# Reading an antibody interface on a DUF465 helical surface

The binder, an antibody Fv, covers a helical surface where leucines lie among charged and polar side chains. That surface belongs to a DUF465 domain-containing protein from Pseudomonadota. All structures and binding outcomes here are computer predictions, not measurements.

Target sequence: MVESDDEITQALLASSEDFKRLYQKHRGLKDHVHQANTGALPLDDISLENLKKQKLLLKDRMATMIKTYRDRKLAIRG

Starting Fv: VH: QVQLQQSGAELMKPGASVKISCKSTGYTFTSYWMEWIKQRPGHGLEWIGEIDPGNGNTNYNEKFKGKATFTADTSSNTAYMQLSSLTFEDSAVYYCARGPGRYIGDLLAYWGQGTSVTVSS VL: DIVMTQSPSSLSASLGGRVTITCKASQDILGLLGWYQHRPGKGPRLLIHYTSILHPGIPSRFSGGGSGRDYSFNISNLEPEDIATYYCLQFLLRPTFGGGTKLEIK

This is the structural model for those sequences.
């Protein structure tokens, strides 16, 4: 059976310290950006855009790790 | 004002244990991880690990597992690091620093003054 | 672990001058890098975080840049209080520091 991205995320959280750190960092940036966007946390425009870019790059890095995990599982089975 | 006040210098014998304290004021102690950093003369800075005072969770650099033990006391807003089975290589200045919380922008912005540990026979 | 290679290990420069310090990471750190000043007897002082964002209260003569694996830090208009050791720190993953750069003013 092909595992979902959510199932792979839980597997990586349990087995990969690197993934766990990226996940925690991404959650923190997501919350920070949200509070800045609603006005609850004032940031200048340049700092906010840098944090949004870093959040997106973290998300892309985690997506790559999920794809690598899936590709390894499929190769083992095939 | 955010302040991290560390305990004083320690002169220790090989094989002993030492416990370094880091008292926090000026912020919500349980909202941020506490980081511990080692500096040996001529060797720069090395991350030892971290503790979340809110739930007691820890992460250790593998190099320091078995050497360092972190605890936190939320009633006194004080984090502790115990170093066991001291050797001459443990002679260093040790820092606490406030780590991540809800807002990443504060990562390692506030450090203690350092605690010197000297191990000699 | 992500290895941070910091260059040079020491610098000597004149008052009013300019210096550049570099850090190279062993993998892309996505701009999650800070620069610290360390004077003996004190804790390190954050100067710049997220590659280029000045920490509040830090003079604009300090600056940083870079991306991917390659990062730089500059001090212009050197002053006597700038005598210190400077470190980069990556905080994408388990924190790791560069080896440090000892700055002296001649």
């Amino acid at each position: 059976m092909v595992e979902s991205d959510d199932e792979i995320t839980q597997a990586l959280l349990a087995s990969s310290e690197d993934f766990k750190r990226l996940y925690q960092k991404h959650r923190g940036l997501k919350d920070h950006v949200h509070q800045a966007n609603t006005g609850a946390l004032p940031l200048d425009d340049i700092s906010l855009e840098n944090l949004k870019k870093q959040k997106l790059l973290l998300k892309d890095r985690m997506a790559t790790m999920i794809k690598t995990y899936r590709d390894r599982k499929l190769a083992i089975r095939g | 004002q955010v302040q991290l006040q560390q305990s004083g210098a320690e002169l220790m014998k090989p094989g002993a244990s030492v416990k370094i304290s880091c008292k926090s004021t000026g912020y919500t102690f349980t909202s941020y991880w506490m980081e511990w950093i080692k500096q040996r003369p001529g060797h720069g800075l090395e991350w030892i690990g971290e503790i979340d005072p809110g739930n007691g969770n820890t992460n250790y650099n593998e190099k320091f597992k078995g050497k360092a033990t972190f605890t936190a006391d939320t009633s006194s807003n004080t984090a502790y690091m115990q170093l066991s089975s001291l050797t001459f290589e443990d002679s260093a200045v040790y820092y606490c620093a406030r780590g991540p919380g809800r807002y990443i922008g504060d990562l390692l912005a506030y450090w203690g003054q350092g605690t010197s540990v000297t191990v000699s026979s | 672990d992500i290895v941070m290679t910091q260059s040079p290990s020491s610098l000597s420069a004149s008052l009013g001058g300019r210096v550049t310090i570099t850090c190279k990471a062993s993998q892309d750190i996505l701009g999650l890098l800070g620069w610290y000043q360390h004077r003996p007897g004190k804790g390190p002082r954050l100067l710049i975080h997220y590659t280029s964002i000045l920490h509040p209260g830090i003079p604009s003569r300090f600056s940083g840049g870079g991306s991917g694996r390659d990062y730089s830090f500059n001090i212009s208009n050197l002053e006597p209080e700038d005598i210190a050791t400077y470190y980069c720190l990556q905080f994408l993953l388990r924190p790791t520091f560069g080896g440090g750069t000892k700055l002296e003013i001649k």

H: and L: mark the binder's heavy and light chains, and unprefixed residues belong to the target. Numbering runs sequentially along each chain and follows no antibody scheme. Each mutant is built on, and compared with, the best design so far, called the template.

## Mutant 1

Would you expect L:D28S to help this binder engage the target?

Prediction: No, it should hinder engagement.

In the template, L:D28 in CDR-L1 forms a backbone hydrogen bond with R61. The mutant has no reliable pose. Serine could make a backbone bond too, so the loss may reflect aspartate's negative charge near the arginine.

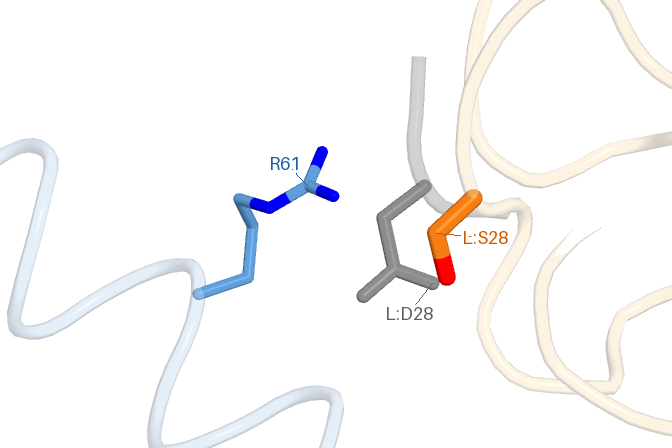
L:D28S beside R61, with the old side chain gray, the new one orange and target residues blue. Here and below, any dashes link polar atoms that lie close in one sampled model; some don't hold up in repeat predictions, and the text doesn't count them.

## Mutant 2

Up, down or flat: how do L:L32I and L:L93P together affect binding?

Prediction: Down.

L:L32 in CDR-L1 rests against K25, and L:L93 in CDR-L3 against D18 and L22. The mutant cannot be placed with confidence. Isoleucine branches closer to the backbone and proline restricts it, so either could disturb the fit.

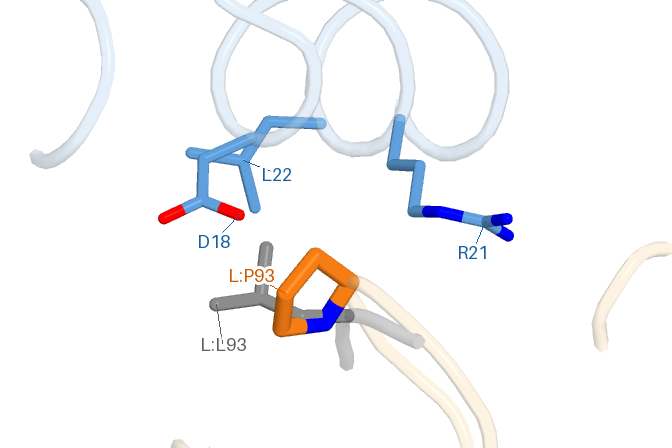
L:L93P with D18, R21 and L22, the mutant overlaid on the template's pose.

## Mutant 3

Is H:N57D predicted to strengthen or weaken binding?

Prediction: It should strengthen binding.

Neither side chain at this CDR-H2 position touches the target consistently. The one new feature, L:R94 lying near the likewise positive R21, does not explain the gain. H:N57D joins the template.

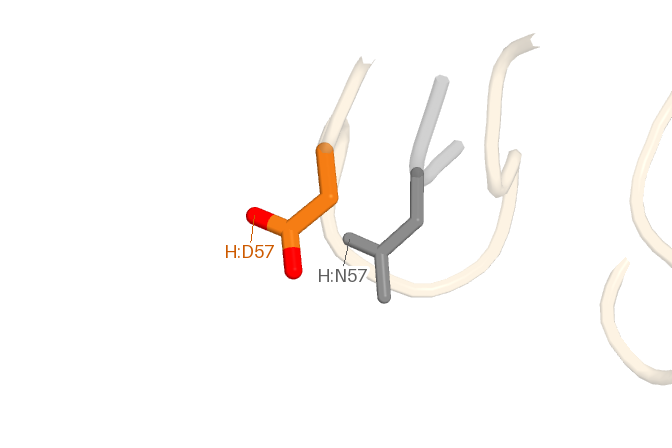
H:N57D, with no target residue near enough to draw.

## Mutant 4

Does pairing L:L92Q with L:R94D strengthen binding?

Prediction: No, modelled binding gets much weaker.

In the template's CDR-L3, L:L92 lies against L22, while L:R94 contacts R21 and forms a salt bridge with E17. No dependable pose emerges for the mutant. It makes a hydrophobic contact polar and reverses a charge, and either could be costly.

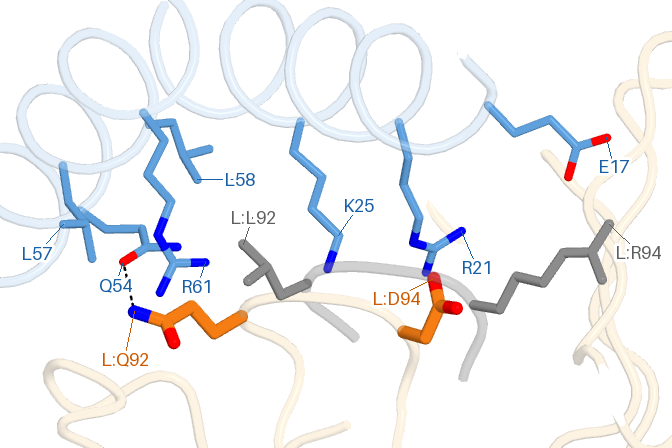
L:L92Q and L:R94D among target residues including E17, R21, K25 and L58.

## Mutant 5

Would you expect L:D28K with L:L93N to help the binder engage?

Prediction: No, the pair should hinder it severely.

The template's contacts with R61, D18 and L22 give way to an uncertain pose. Like serine earlier, lysine removes the acid near R61, and it may also repel the arginine. Asparagine probably suits L22 poorly. Their shares cannot be separated.

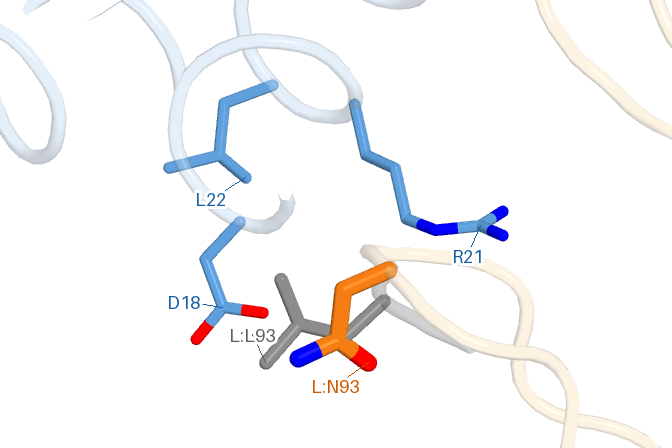
L:L93N with D18, R21 and L22, the mutant overlaid on the template's pose.

## Mutant 6

Up, down or flat: what do H:I104H and L:Y50L do to binding?

Prediction: Sharply down.

H:I104 in CDR-H3 contacts Q35 and L41. L:Y50 in CDR-L2 nestles against L29, L51 and Q54, with backbone hydrogen bonds to N50 and Q54. The mutant's placement is unresolved, perhaps because histidine is more polar than isoleucine, or because leucine lacks tyrosine's ring and hydroxyl.

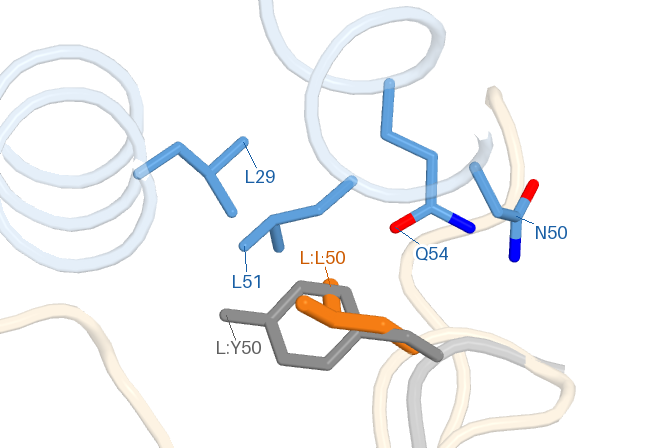
L:Y50L with L29, N50, L51 and Q54.

## Mutant 7

Are H:D106S and L:L92R together predicted to strengthen or weaken binding?

Prediction: They should weaken it greatly.

H:D106 in CDR-H3 has no lasting target contact, whereas L:L92 meets L22. The mutant finds no trustworthy pose. Both replacements tried at L:L92 are polar, which suggests that L22 favors a hydrophobic partner, although neither is tested alone.

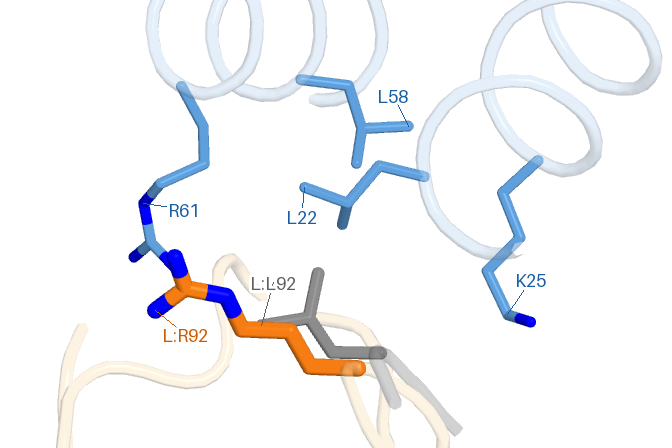
L:L92R with L22, K25, L58 and R61, the mutant overlaid on the template's pose.

## Mutant 8

Does H:N55D strengthen binding?

Prediction: No, computed binding gets weaker.

This CDR-H2 position makes no consistent target contact before or after, so the contacts offer no explanation. The same amide-to-acid change has the opposite effect two residues along, at H:57.

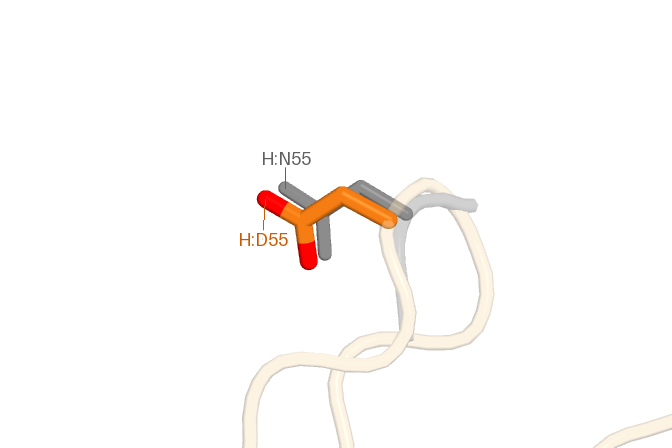
H:N55D, with no target residue within drawing range.

## Mutant 9

Would you expect L:Y50M with L:L93I to help engagement?

Prediction: No, they should hinder it badly.

The template relies on these positions to meet L29, N50, L51 and Q54, and D18 and L22, respectively. The mutant has no credible pose. Both new side chains are hydrophobic, so that property alone seems insufficient at one or both sites.

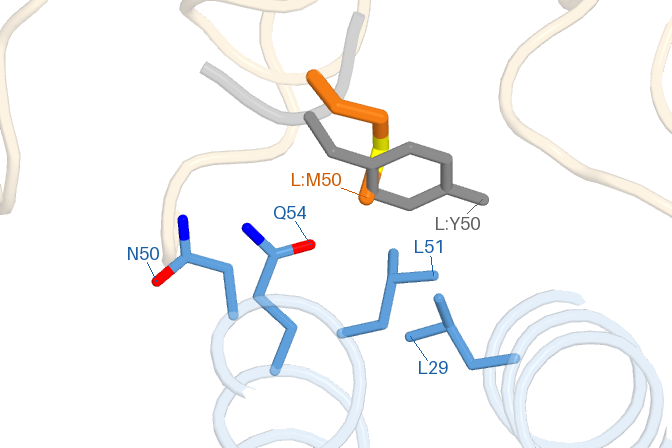
L:Y50M with L29, N50, L51 and Q54.

## Mutant 10

Up, down or flat: how does H:N55D combined with H:P100L affect binding?

Prediction: Up.

Neither position contacts the target steadily, before or after. Yet H:Y103 gains contacts with Q24 and G28, and H:I104 with R21. Since H:N55D alone is unfavorable on the same template, H:P100L makes the difference in this pairing, possibly by freeing CDR-H3 to settle along the helix. Both substitutions are carried forward.

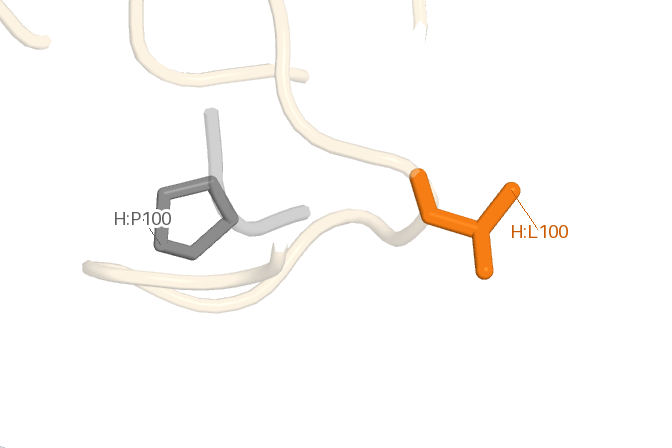
H:P100L with the previous binder overlaid on the new pose and no target residue near enough to draw.

## Mutant 11

Are H:R102V and L:L32N together predicted to strengthen or weaken binding?

Prediction: They should strengthen it.

Position H:102 in CDR-H3 has no stable contact either way. L:L32 lies against K25 and L58, whereas the new asparagine hydrogen-bonds to Q54, a natural pairing of amides. L:L30 adds a backbone bond to Q54 but leaves L58. H:Y103 trades Q24 for L29 and H32, and H:E50 is no longer close to the like-charged E17. Neither substitution can take sole credit, and both enter the template.

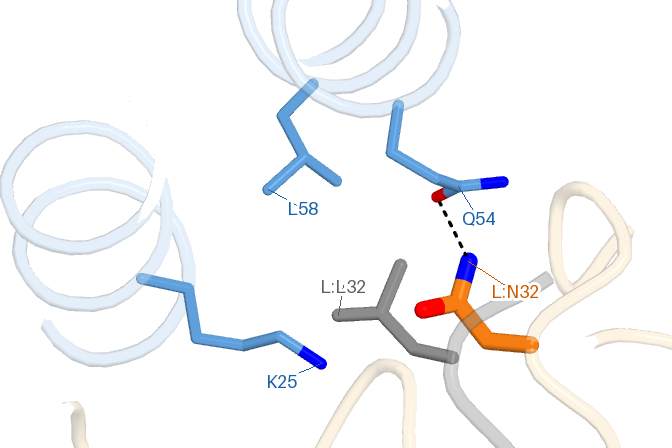
L:L32N with K25, Q54 and L58.

## Mutant 12

Does L:Y50F strengthen binding?

Prediction: No, binding is expected to be much weaker.

Tyrosine contacts N50 and Q54, while phenylalanine keeps only Q54. The binder shifts: H:Y103 leaves G28 and L29 and picks up L43, and H:I104 loses R21. Only a hydroxyl is removed, so that group may help seat the ring against this polar patch. Leucine and methionine, tried earlier, lack it too.

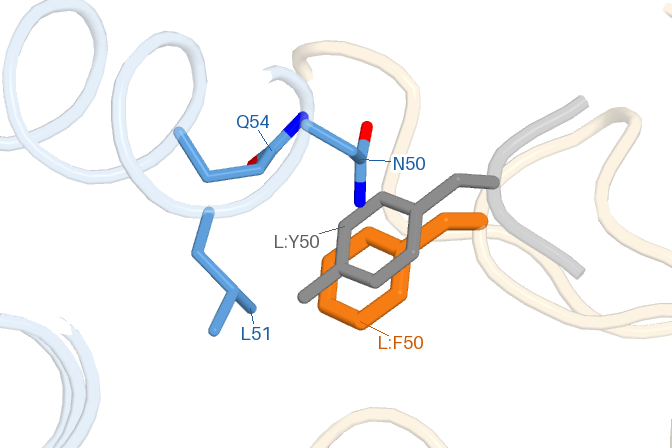
L:Y50F with N50, L51 and Q54.

## Mutant 13

Would you expect L:L30F with L:R94K to help engagement?

Prediction: No, they should hinder it greatly.

L:L30 in CDR-L1 bonds to Q54 through the backbone and lies against L57 and R61. Phenylalanine, perhaps too bulky, only grazes the latter two. L:R94 brushes E17 and R21, and lysine brushes just R21. In the shifted pose, L:D28 loses its bond to R61. New hydrogen bonds from L:Q27 to R61 and L:L93 to R21 apparently cannot compensate.

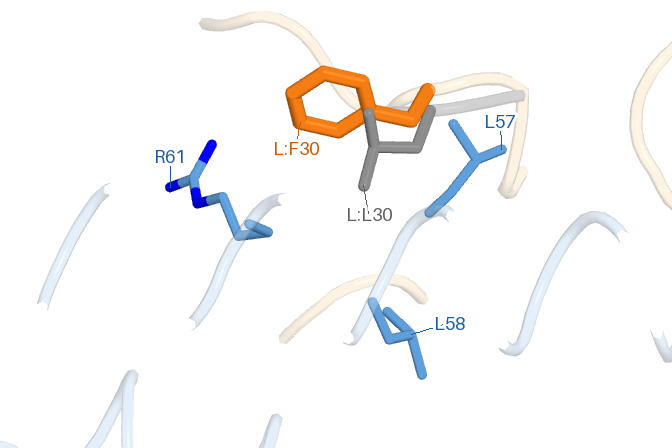
L:L30F with L57, L58 and R61.

## Mutant 14

Up, down or flat: how do H:Y103V and L:R94W affect binding?

Prediction: Steeply down.

H:Y103 spans G28, L29 and H32, but the smaller valine only skims H32 and L41. Tryptophan contacts E17 and R21 more fully than arginine does. The binder moves, gaining backbone bonds from H:G101 and H:V102 to H32, while H:I104 loses R21 and Q24 and H:G105 loses its bond to K25. Removing the ring plausibly unseats CDR-H3, though tryptophan may contribute.

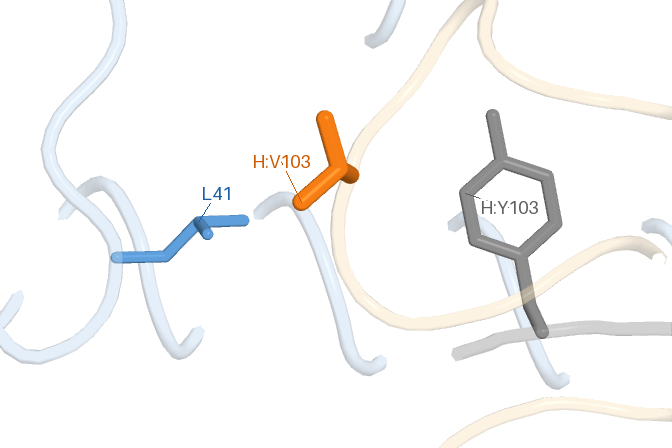
H:Y103V with L41, the template overlaid on the mutant's pose.

## Mutant 15

Is L:R94E predicted to strengthen or weaken binding?

Prediction: It should weaken binding substantially.

Arginine touches E17 and R21 lightly, and glutamate keeps only a faint contact with R21. As the pose changes, H:Y103 loses G28 and L29, and H:I104 exchanges R21 for L29. Such light contacts hardly explain so large a loss. Arginine may help orient the binder, which would also fit the paired mutants carrying aspartate, lysine or tryptophan here.

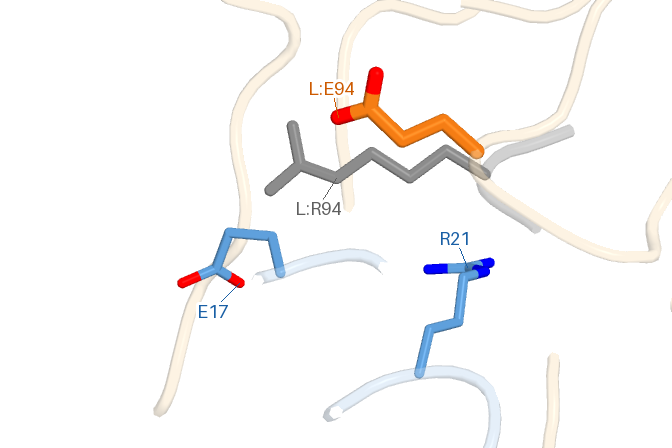
L:R94E with E17 and R21.

## Mutant 16

Does L:L30G strengthen binding?

Prediction: No, modelled binding becomes far weaker.

Leucine's backbone bond to Q54 and packing against L57 and R61 dwindle to glancing contacts with Q54 and L57. The binder shifts, and H:I104 loses R21 while H:D57 gains a salt bridge with K20. Taken with the phenylalanine mutant, this suggests a site suited to a medium-sized hydrophobic side chain.

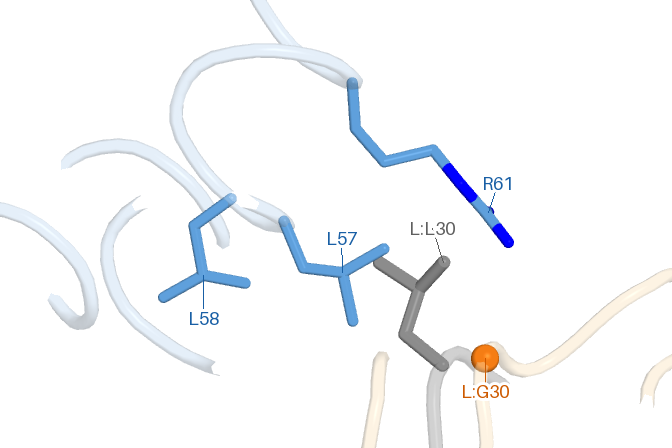
L:L30G with L57, L58 and R61.

## The resulting design

The best design is mutant 11, which carries H:N55D, H:N57D, H:P100L, H:R102V and L:L32N. It is predicted to bind far better than the starting Fv, with a confidently modelled interface.

Final Fv: VH: QVQLQQSGAELMKPGASVKISCKSTGYTFTSYWMEWIKQRPGHGLEWIGEIDPGDGDTNYNEKFKGKATFTADTSSNTAYMQLSSLTFEDSAVYYCARGLGVYIGDLLAYWGQGTSVTVSS VL: DIVMTQSPSSLSASLGGRVTITCKASQDILGNLGWYQHRPGKGPRLLIHYTSILHPGIPSRFSGGGSGRDYSFNISNLEPEDIATYYCLQFLLRPTFGGGTKLEIK

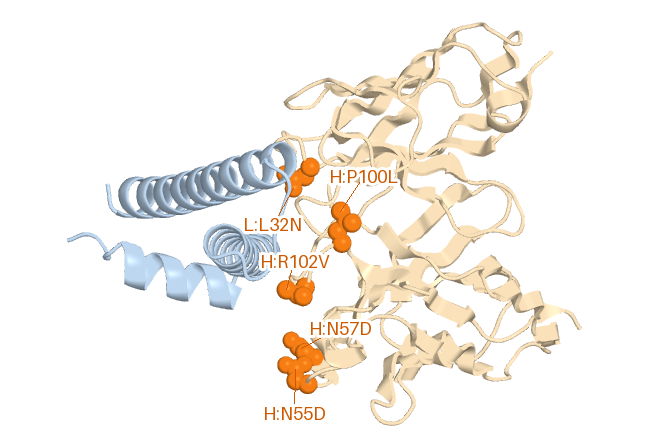
The whole final complex, with the target pale blue, the binder pale orange and side chains that differ from the start as orange spheres.

## What this target wants

The predictions favor hydrophobic side chains over the target's leucines: L:L30 at L57, and L:L92 and L:L93 at L22. CDR-H3 lays the ring of H:Y103 across G28, L29 and H32, with H:I104 against R21 and Q24. Apart from L:L30, these preferences rest on paired substitutions.

Polar partners complete the modelled interface. L:Y50, L:N32 and L:L30 converge on Q54, while L:Y50 and L:I53 meet N50. H:E50 forms a salt bridge with R21, and backbone hydrogen bonds link H:G105 and L:F91 to K25, and L:D28 to R61.

The predictions argue against removing the acid at L:28, the hydroxyl at L:50 or the leucine side chain at L:30, and against replacing L:R94, however lightly it touches. They also favor exploring heavy-chain loop positions outside the direct contacts, where four of the five retained substitutions lie, and judging each change in combination with the others.